Designing a minibinder against a bacterial DUF3644 domain-containing protein

Target sequence: MEEKSIDFVNKLIGKSTEAFIMGLEIYNKPTIKYRVEGFSFFICNAWELMLKAHIIKLKGENAIYYKDSEIG

Starting minibinder: MSKKEKLKKKYKEDLKEYKELLKNPIKSGDPEEDKIMIEILKDIIEFYENMLNGNSEFKMSKDKMIKIFNKMVKLLKMYKEKLEKKQ

Folding the sequences together gives this model.
């Protein structure tokens, strides 16, 4: 385990939290023209950041890339 | 062509990856973390399916989304605490 990983995970947690909050705020707006697209964008970003932190925690101790990356 | 189409293609690819992760879950060595991750993964897959379906009916409620968020934060804090103990 490295101290650089702690910094990186903390950064991802912060960004994920901010993105999720933004998504929820948009979700609460009843008449936004692109409401679904808006909150979906932020929720997906928050989730992707969380998942990235999770994978890096597990794979960063052994490997950076988790999935089979035959997909370009 | 449009940024909408590119984003939808990205989400479709992500959904496929998340379904594969659910079939072959990553084992962290902590069963509680693994359980929480599986729960989040199921909920996120539902979220992506509703988002990509194009229906006006979005099945995932605000309360459910908040619960997903709390699980995500809990999981990330567990990771942070484990990493900090190594200092």
């Amino acid at each position: 385990m490295e101290e650089k990983s702690i910094d990186f995970v903390n950064k991802l947690i912060g960004k994920s939290t901010e993105a999720f909050i933004m998504g929820l705020e948009i979700y609460n707006k009843p008449t936004i023209k692109y409401r679904v697209e808006g909150f979906s964008f932020f929720i997906c970003n928050a989730w992707e950041l969380m998942l990235k932190a999770h994978i890096i925690k597990l794979k960063g101790e052994n490997a950076i890339y988790y999935k089979d990356s035959e997909i370009g | 062509m449009s940024k909408k189409e590119k984003l939808k293609k990205k989400y479709k690819e992500d959904l496929k990856e998340y379904k594969e992760l659910l079939k072959n879950p990553i084992k962290s060595g902590d069963p509680e973390e693994d359980k929480i991750m599986i729960e989040i993964l199921k909920d996120i897959i539902e979220f992506y399916e509703n988002m990509l379906n194009g229906n006006s009916e979005f099945k995932m409620s605000k309360d459910k989304m908040i619960k997903i968020f709390n699980k995500m934060v809990k999981l990330l804090k567990m990771y942070k605490e484990k990493l900090e103990k190594k200092q």

All structures here are models, and whether an edit strengthened, weakened or maintained binding was decided by computation rather than measurement.

1. The M51D/L83I variant was predicted to bind more weakly than its parent, the starting design, and could not be placed reliably on the target. Binder M51, in helix 2, had rested against target S40 and C44, while L83, in helix 3, lay on target I6, V9 and K57. Aspartate puts a charge where a nonpolar chain had been packed, which seems a likelier problem than exchanging leucine for its isomer, although the edits were not tested apart.

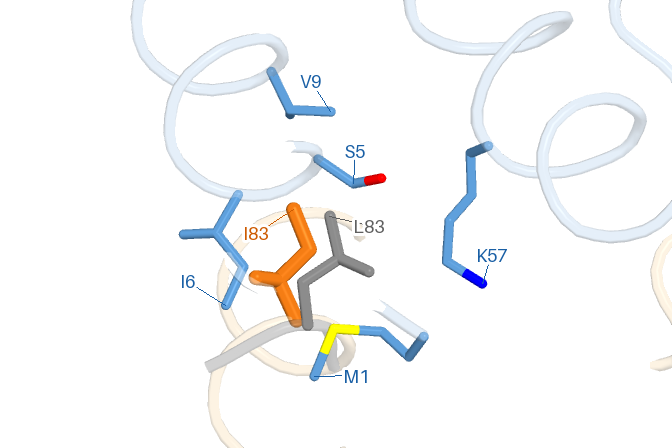
L83I near target I6, V9 and K57, with the variant laid onto the parent's pose, the old side chain gray, the new one orange and target residues blue. Throughout, dashed lines are the polar contacts of just the one model drawn; the text follows the consensus of the predictions, so the two can differ.

2. With E17I/F47I, predicted binding weakened, and no dependable pose emerged. Binder E17, in helix 1, had no lasting contact to lose. The ring of F47, in helix 2, had spread across target F39, S40, I43 and C44, and a smaller, branched isoleucine probably could not cover that surface.

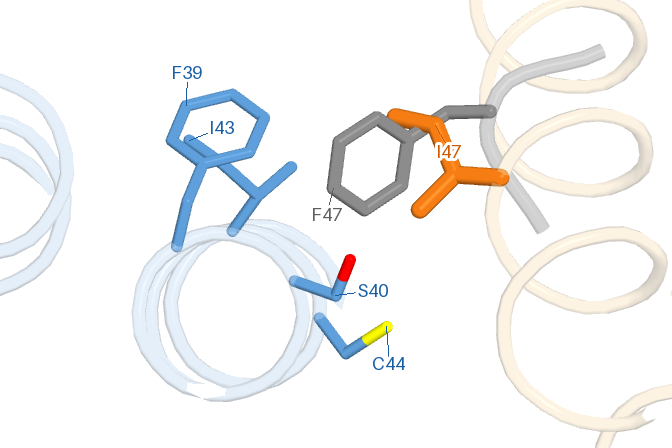
F47I beside target F39, S40, I43 and C44.

3. S28V/S61I was predicted to bind much more weakly. Both binder serines sat in loops, S28 against target L58 and S61 just grazing target Y27. Such modest contacts do not explain so large a drop, and the variant's placement was too uncertain to interpret. Side chains that branch close to the backbone may have suited these loops poorly.

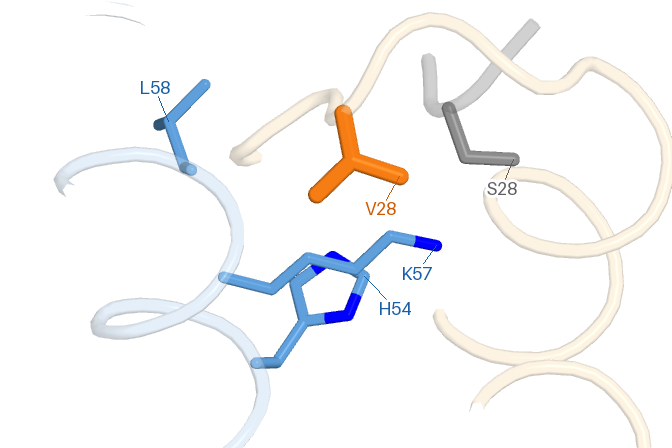
S28V with target H54, K57 and L58.

4. L7R/L83V left predicted binding about the same, and the parent was kept. In binder helix 1, R7 packed against target F41, which leucine had only brushed. The shorter V83 held on to target I6 but no longer reached V9 or K57. The binder also shifted, bringing its L75 onto target H54 while its I40, K62 and M65 lost packing on target M50, N28 and L24, respectively. Gains and losses apparently balanced.

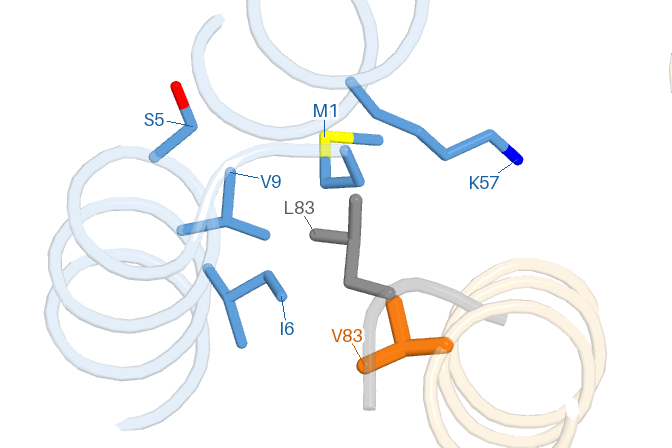
L83V near target I6, V9 and K57.

5. Weaker binding was predicted for L21Q/M65W/E84V, which had no trustworthy pose. Binder L21 had made only glancing contact with target L51, and E84 had no regular partner. M65, in helix 3, had been fitted among target L24, Y27 and I43. A rigid tryptophan may have been too bulky for a space occupied by flexible methionine, though the other edits could have contributed.

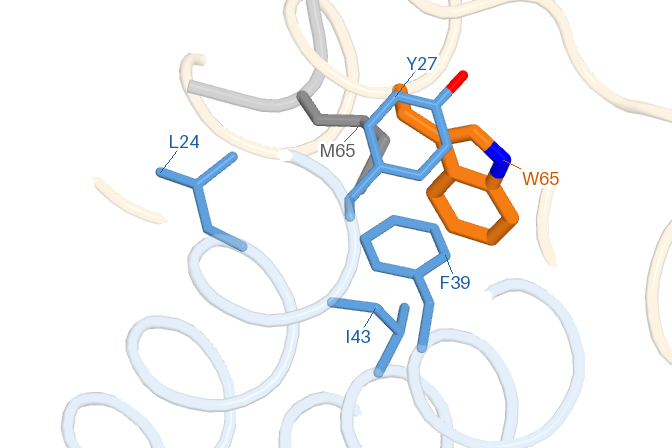
M65W among target L24, Y27, F39 and I43.

6. The I44H/F69M/L76I variant was predicted to bind far more weakly, and its position on the target was unresolved. Each edit altered a nonpolar contact: binder I44 in helix 2 had met target W47, and in helix 3, F69 had met target T17 and F20, and L76 target I13 and M50. Putting a polar histidine against the tryptophan while reshaping the neighbouring packing may have been more than this hydrophobic surface could accommodate.

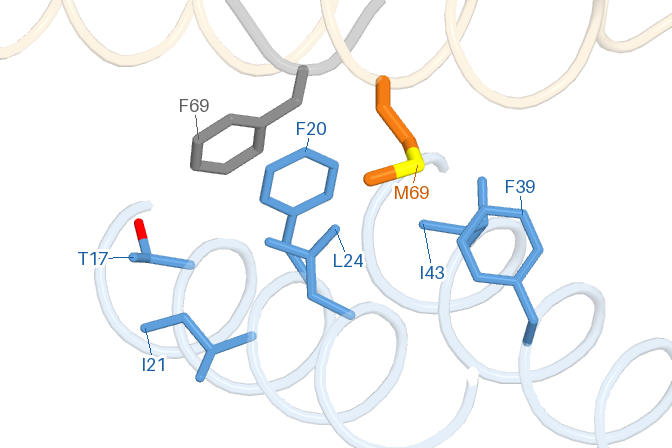
F69M with target T17, F20, I21 and L24.

7. E17Y/M51N lowered predicted binding and gave no reliable model of the complex. Binder E17 had no steady partner, whereas M51 had covered target S40 and C44. Asparagine is uncharged, so taken with M51D, this suggested that the site wants a longer, nonpolar side chain and that charge alone was not the trouble. Neither replacement was tested by itself.

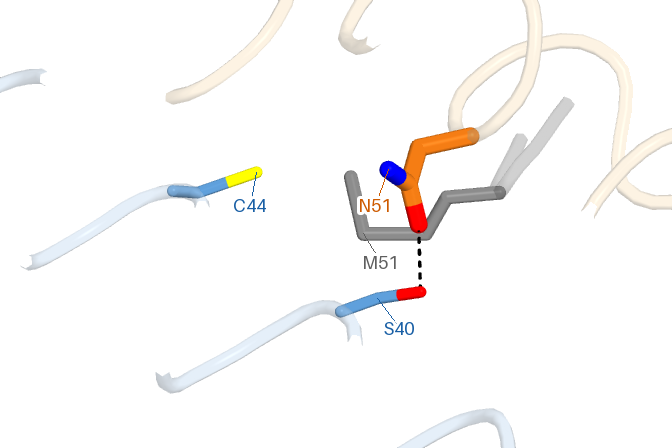
M51N beside target S40 and C44.

8. For M65L/F69A, predicted binding was essentially unchanged, so the starting design remained the parent. Binder L65 stayed on target Y27 and traded L24 and I43 for F39. A69 still touched target F20 but lost T17, and the backbone hydrogen bond between binder M60 and target Y27 disappeared. The large ring at position 69 was apparently dispensable, at least alongside L65.

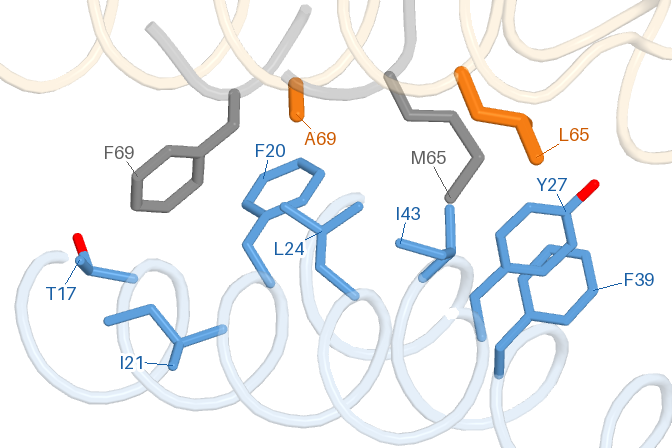
M65L and F69A with target T17, F20, L24, Y27, F39 and I43.

9. Y11W/P25V was predicted to bind more weakly, with no well-defined pose. Binder Y11, in helix 1, had packed on target C44, and the loop residue P25 had no persistent target contact. The larger indole might have crowded C44, or losing proline might have loosened the loop; the result could not distinguish these possibilities.

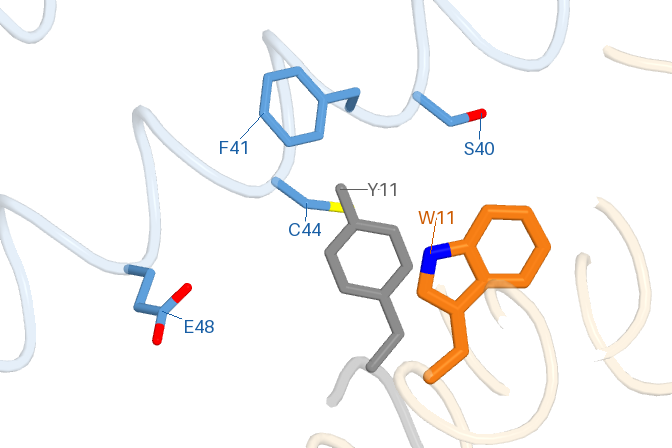
Y11W near target S40, F41, C44 and E48.

10. The I44M/K82E variant was predicted to bind much more tightly and became the parent. Binder M44 kept isoleucine's contact with target W47 and extended to L51, as a longer, unbranched chain can. In helix 3, K82 had made no steady contact, but E82 packed against target K57 and formed a salt bridge with it. Binder F69 also took over from M65 in touching target L24. Better nonpolar reach and a complementary charge could both have helped.

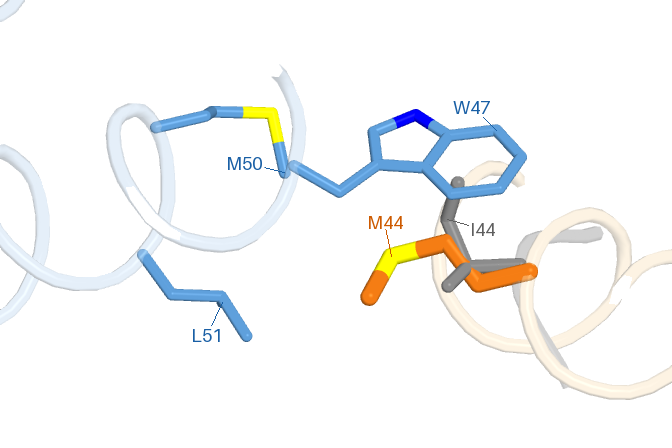
I44M with target W47, M50 and L51.

11. Predicted binding fell sharply with Y11I/I68R/F69I. Binder I11 lost the tyrosine's contact with target C44. In helix 3, R68 retained target W47 but lost F20, and I69 kept F20 and L24 while exchanging T17 and I21 for F39. The binder moved, gaining hydrogen bonds to target E48 and H54 but losing its K10 salt bridge to E48 and the packing of its M37 and I40 on target M50. Since alanine had been tolerated at 69, the shortened residue 11 and the charge introduced among aromatic rings at 68 were the likelier causes.

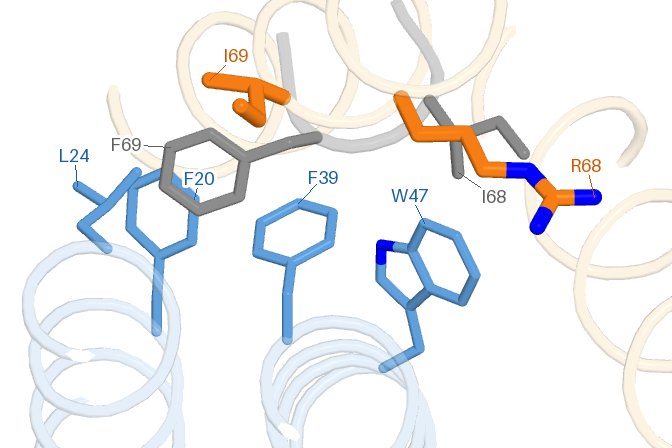
F69I and I68R with target F20, L24, F39 and W47, the parent binder laid onto the new pose.

12. E33M/K86I was also predicted to bind far more weakly. In the parent, binder E33 in helix 2 formed a salt bridge with target K57; methionine gave that up and lay against H54. Near the end of helix 3, I86 packed on target I6, which lysine had scarcely reached. Other packing was redistributed, with binder Y18 and M37 gaining target W47, M37 and I40 leaving target M50, and M44 leaving target L51. The new nonpolar contacts apparently could not make up for these losses and the missing charge pair.

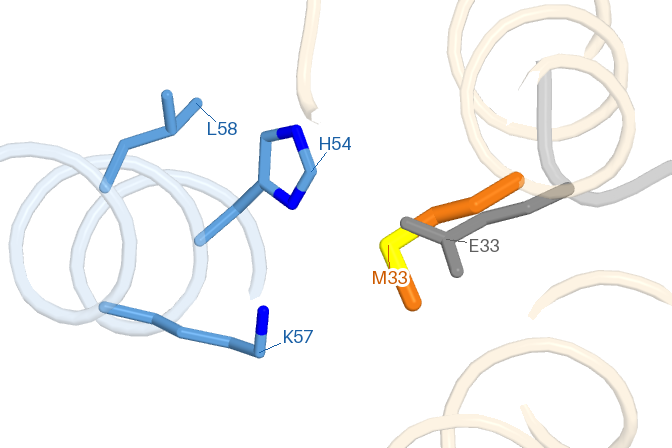
E33M near target H54, K57 and L58.

13. Tighter binding was predicted for E17R/L76Y, and both edits were carried forward. Binder L76 had touched only target I13 in the parent. Tyrosine kept that contact, reached S16 and M50, and hydrogen-bonded to S16, a good match for a nonpolar patch with a hydroxyl at its edge. Nearby, binder M72 gained target W47 and L75 gained M50, although binder I26 left target L58 and M44 left L51. R17 had no steady contact, so Y76 was the more plausible source of the gain, though a longer-range charge effect could not be excluded.

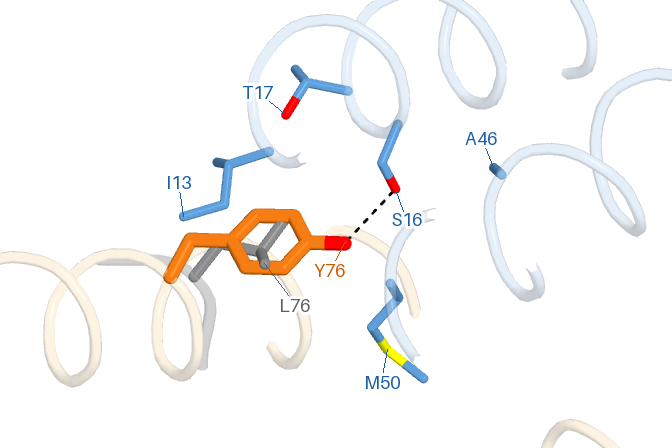
L76Y with target I13, S16, T17, A46 and M50.

14. F47M/L83F brought a large drop in predicted binding. Binder F47 had spanned target F39, S40, I43, C44 and W47, whereas methionine only skimmed C44. F83 kept target V9 but traded I6 for N10. In the shifted pose, new hydrogen bonds to target E48 and H54 came with the loss of binder K10's salt bridge, Y11's contact with target C44 and M37's with target M50. The ring at 47 may have been holding the binder in register.

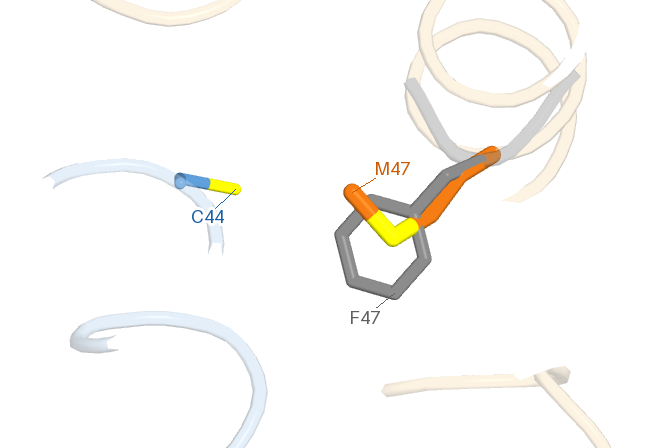
F47M beside target C44, the parent binder laid onto the new pose.

15. The D14S/M44F/F47L variant was predicted to bind much more weakly. In binder helix 1, D14 had sat near the like-charged target E48, and serine replaced that repulsion with a hydrogen bond. F44 added target I43 and C44 to its contact with W47, but L47 made no sustained contact at all. The binder again slipped, losing the same K10, Y11 and M37 interactions. Any local benefit was outweighed, and a ring at 44 seemed unable to stand in for the one at 47.

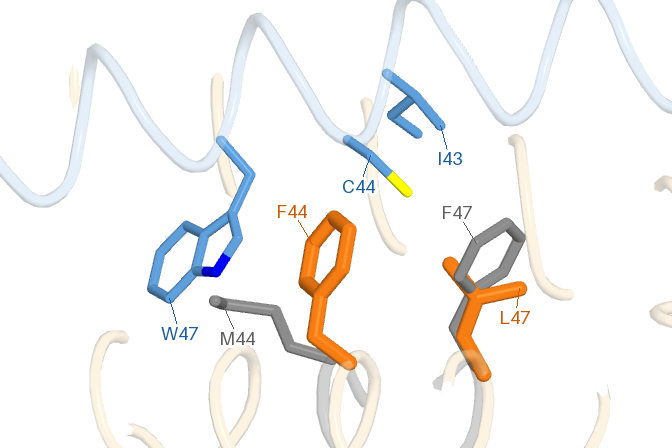
M44F and F47L with target I43, C44 and W47, the parent binder laid onto the new pose.

16. S56G/M65L/Y79F was predicted to bind more tightly and replaced the parent. Binder F79, in helix 3, lost tyrosine's hydrogen bond to target H54 but stayed on I13, H54 and K57 and added A53. Binder E33 now hydrogen-bonded to H54, perhaps making the hydroxyl unnecessary. L65 moved from target I43 to L24 and Y27, binder K62 gained a backbone hydrogen bond to Y27, and L83 regained target K57. Loop position 56 had no steady contact before or after. The gain could not be assigned to a single edit.

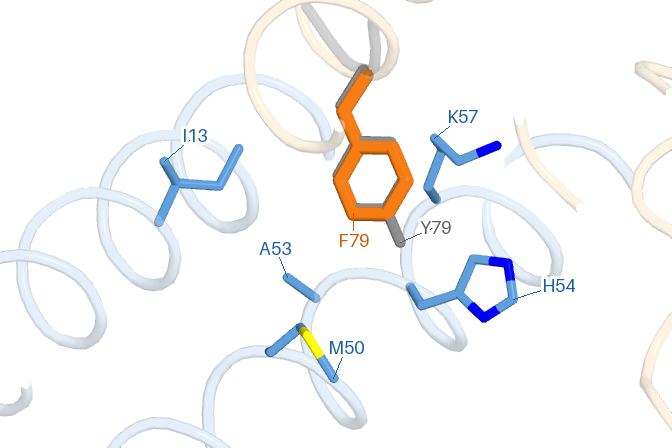
Y79F among target I13, M50, A53, H54 and K57.

17. With L7R/M37Y/F47W, predicted binding was far weaker. Binder R7 made no lasting contact, and Y37, in helix 2, kept target H54 but exchanged M50 for W47 and L51. Despite its size, the binder's new tryptophan touched only target S40 and C44, giving up F39, I43 and W47. The pose changed, and binder Y11, E33 and I40 lost their links to target C44, H54 and M50, respectively. L7R had appeared earlier in a neutral variant, so the enlarged helix 2 side chains were the more likely cause.

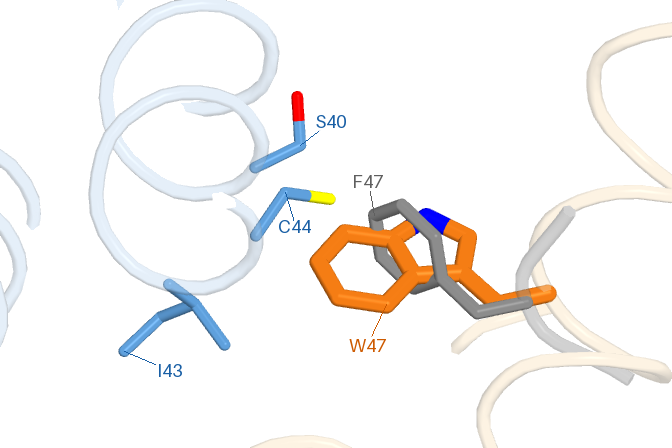
F47W with target S40, I43 and C44, the parent binder laid onto the new pose.

The best design was variant 16, carrying E17R/I44M/S56G/M65L/L76Y/Y79F/K82E. It was predicted to bind much more tightly than the starting design, with a confidently modelled interface.

Final sequence: MSKKEKLKKKYKEDLKRYKELLKNPIKSGDPEEDKIMIEILKDMIEFYENMLNGNGEFKMSKDKLIKIFNKMVKLYKMFKEELEKKQ

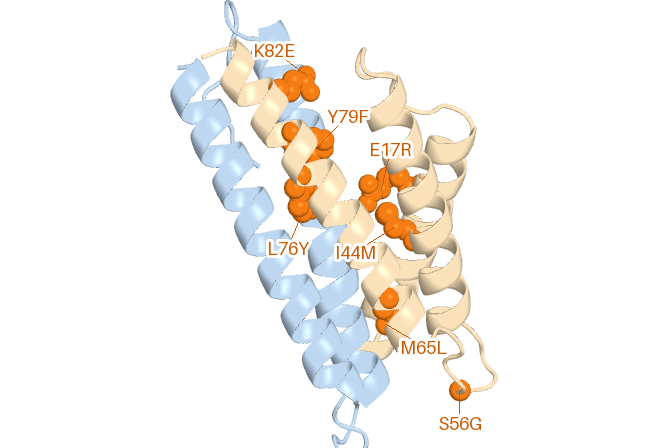
The final complex, with the target pale blue, the binder pale orange and side chains that differ from the start shown as orange spheres.

For this target, the predictions favor broad nonpolar packing from binder helices 2 and 3. Around target F39, S40, I43, C44 and W47, they favor phenylalanine at binder 47, supported by Y11, M44, Y48 and M51. Every variant that replaced F47, Y11 or M51 was predicted to bind more weakly, though each carried other edits too. Target M50 is best kept covered by nonpolar side chains such as binder M37, I40 and M72. Along helix 3, the models favor leucine at 65 against target L24 and Y27, a nonpolar residue at 68 against F20 and W47, tyrosine at 76 to reach S16, and phenylalanine at 79 against I13, A53 and H54. Position 69 tolerated alanine, and 83 valine, in the combinations tried.

Polar partners complete the predicted interface: binder E33 and E82 for target K57, K10 for target E48, and hydrogen bonds from binder M60 and K62 around target Y27 and N28. The predictions argue against short polar residues at 51, a charge at 68, loss of the acid at 33, and extra bulk at 37, 47 or 65. New contacts were a poor trade whenever the binder also slid off target C44 and M50.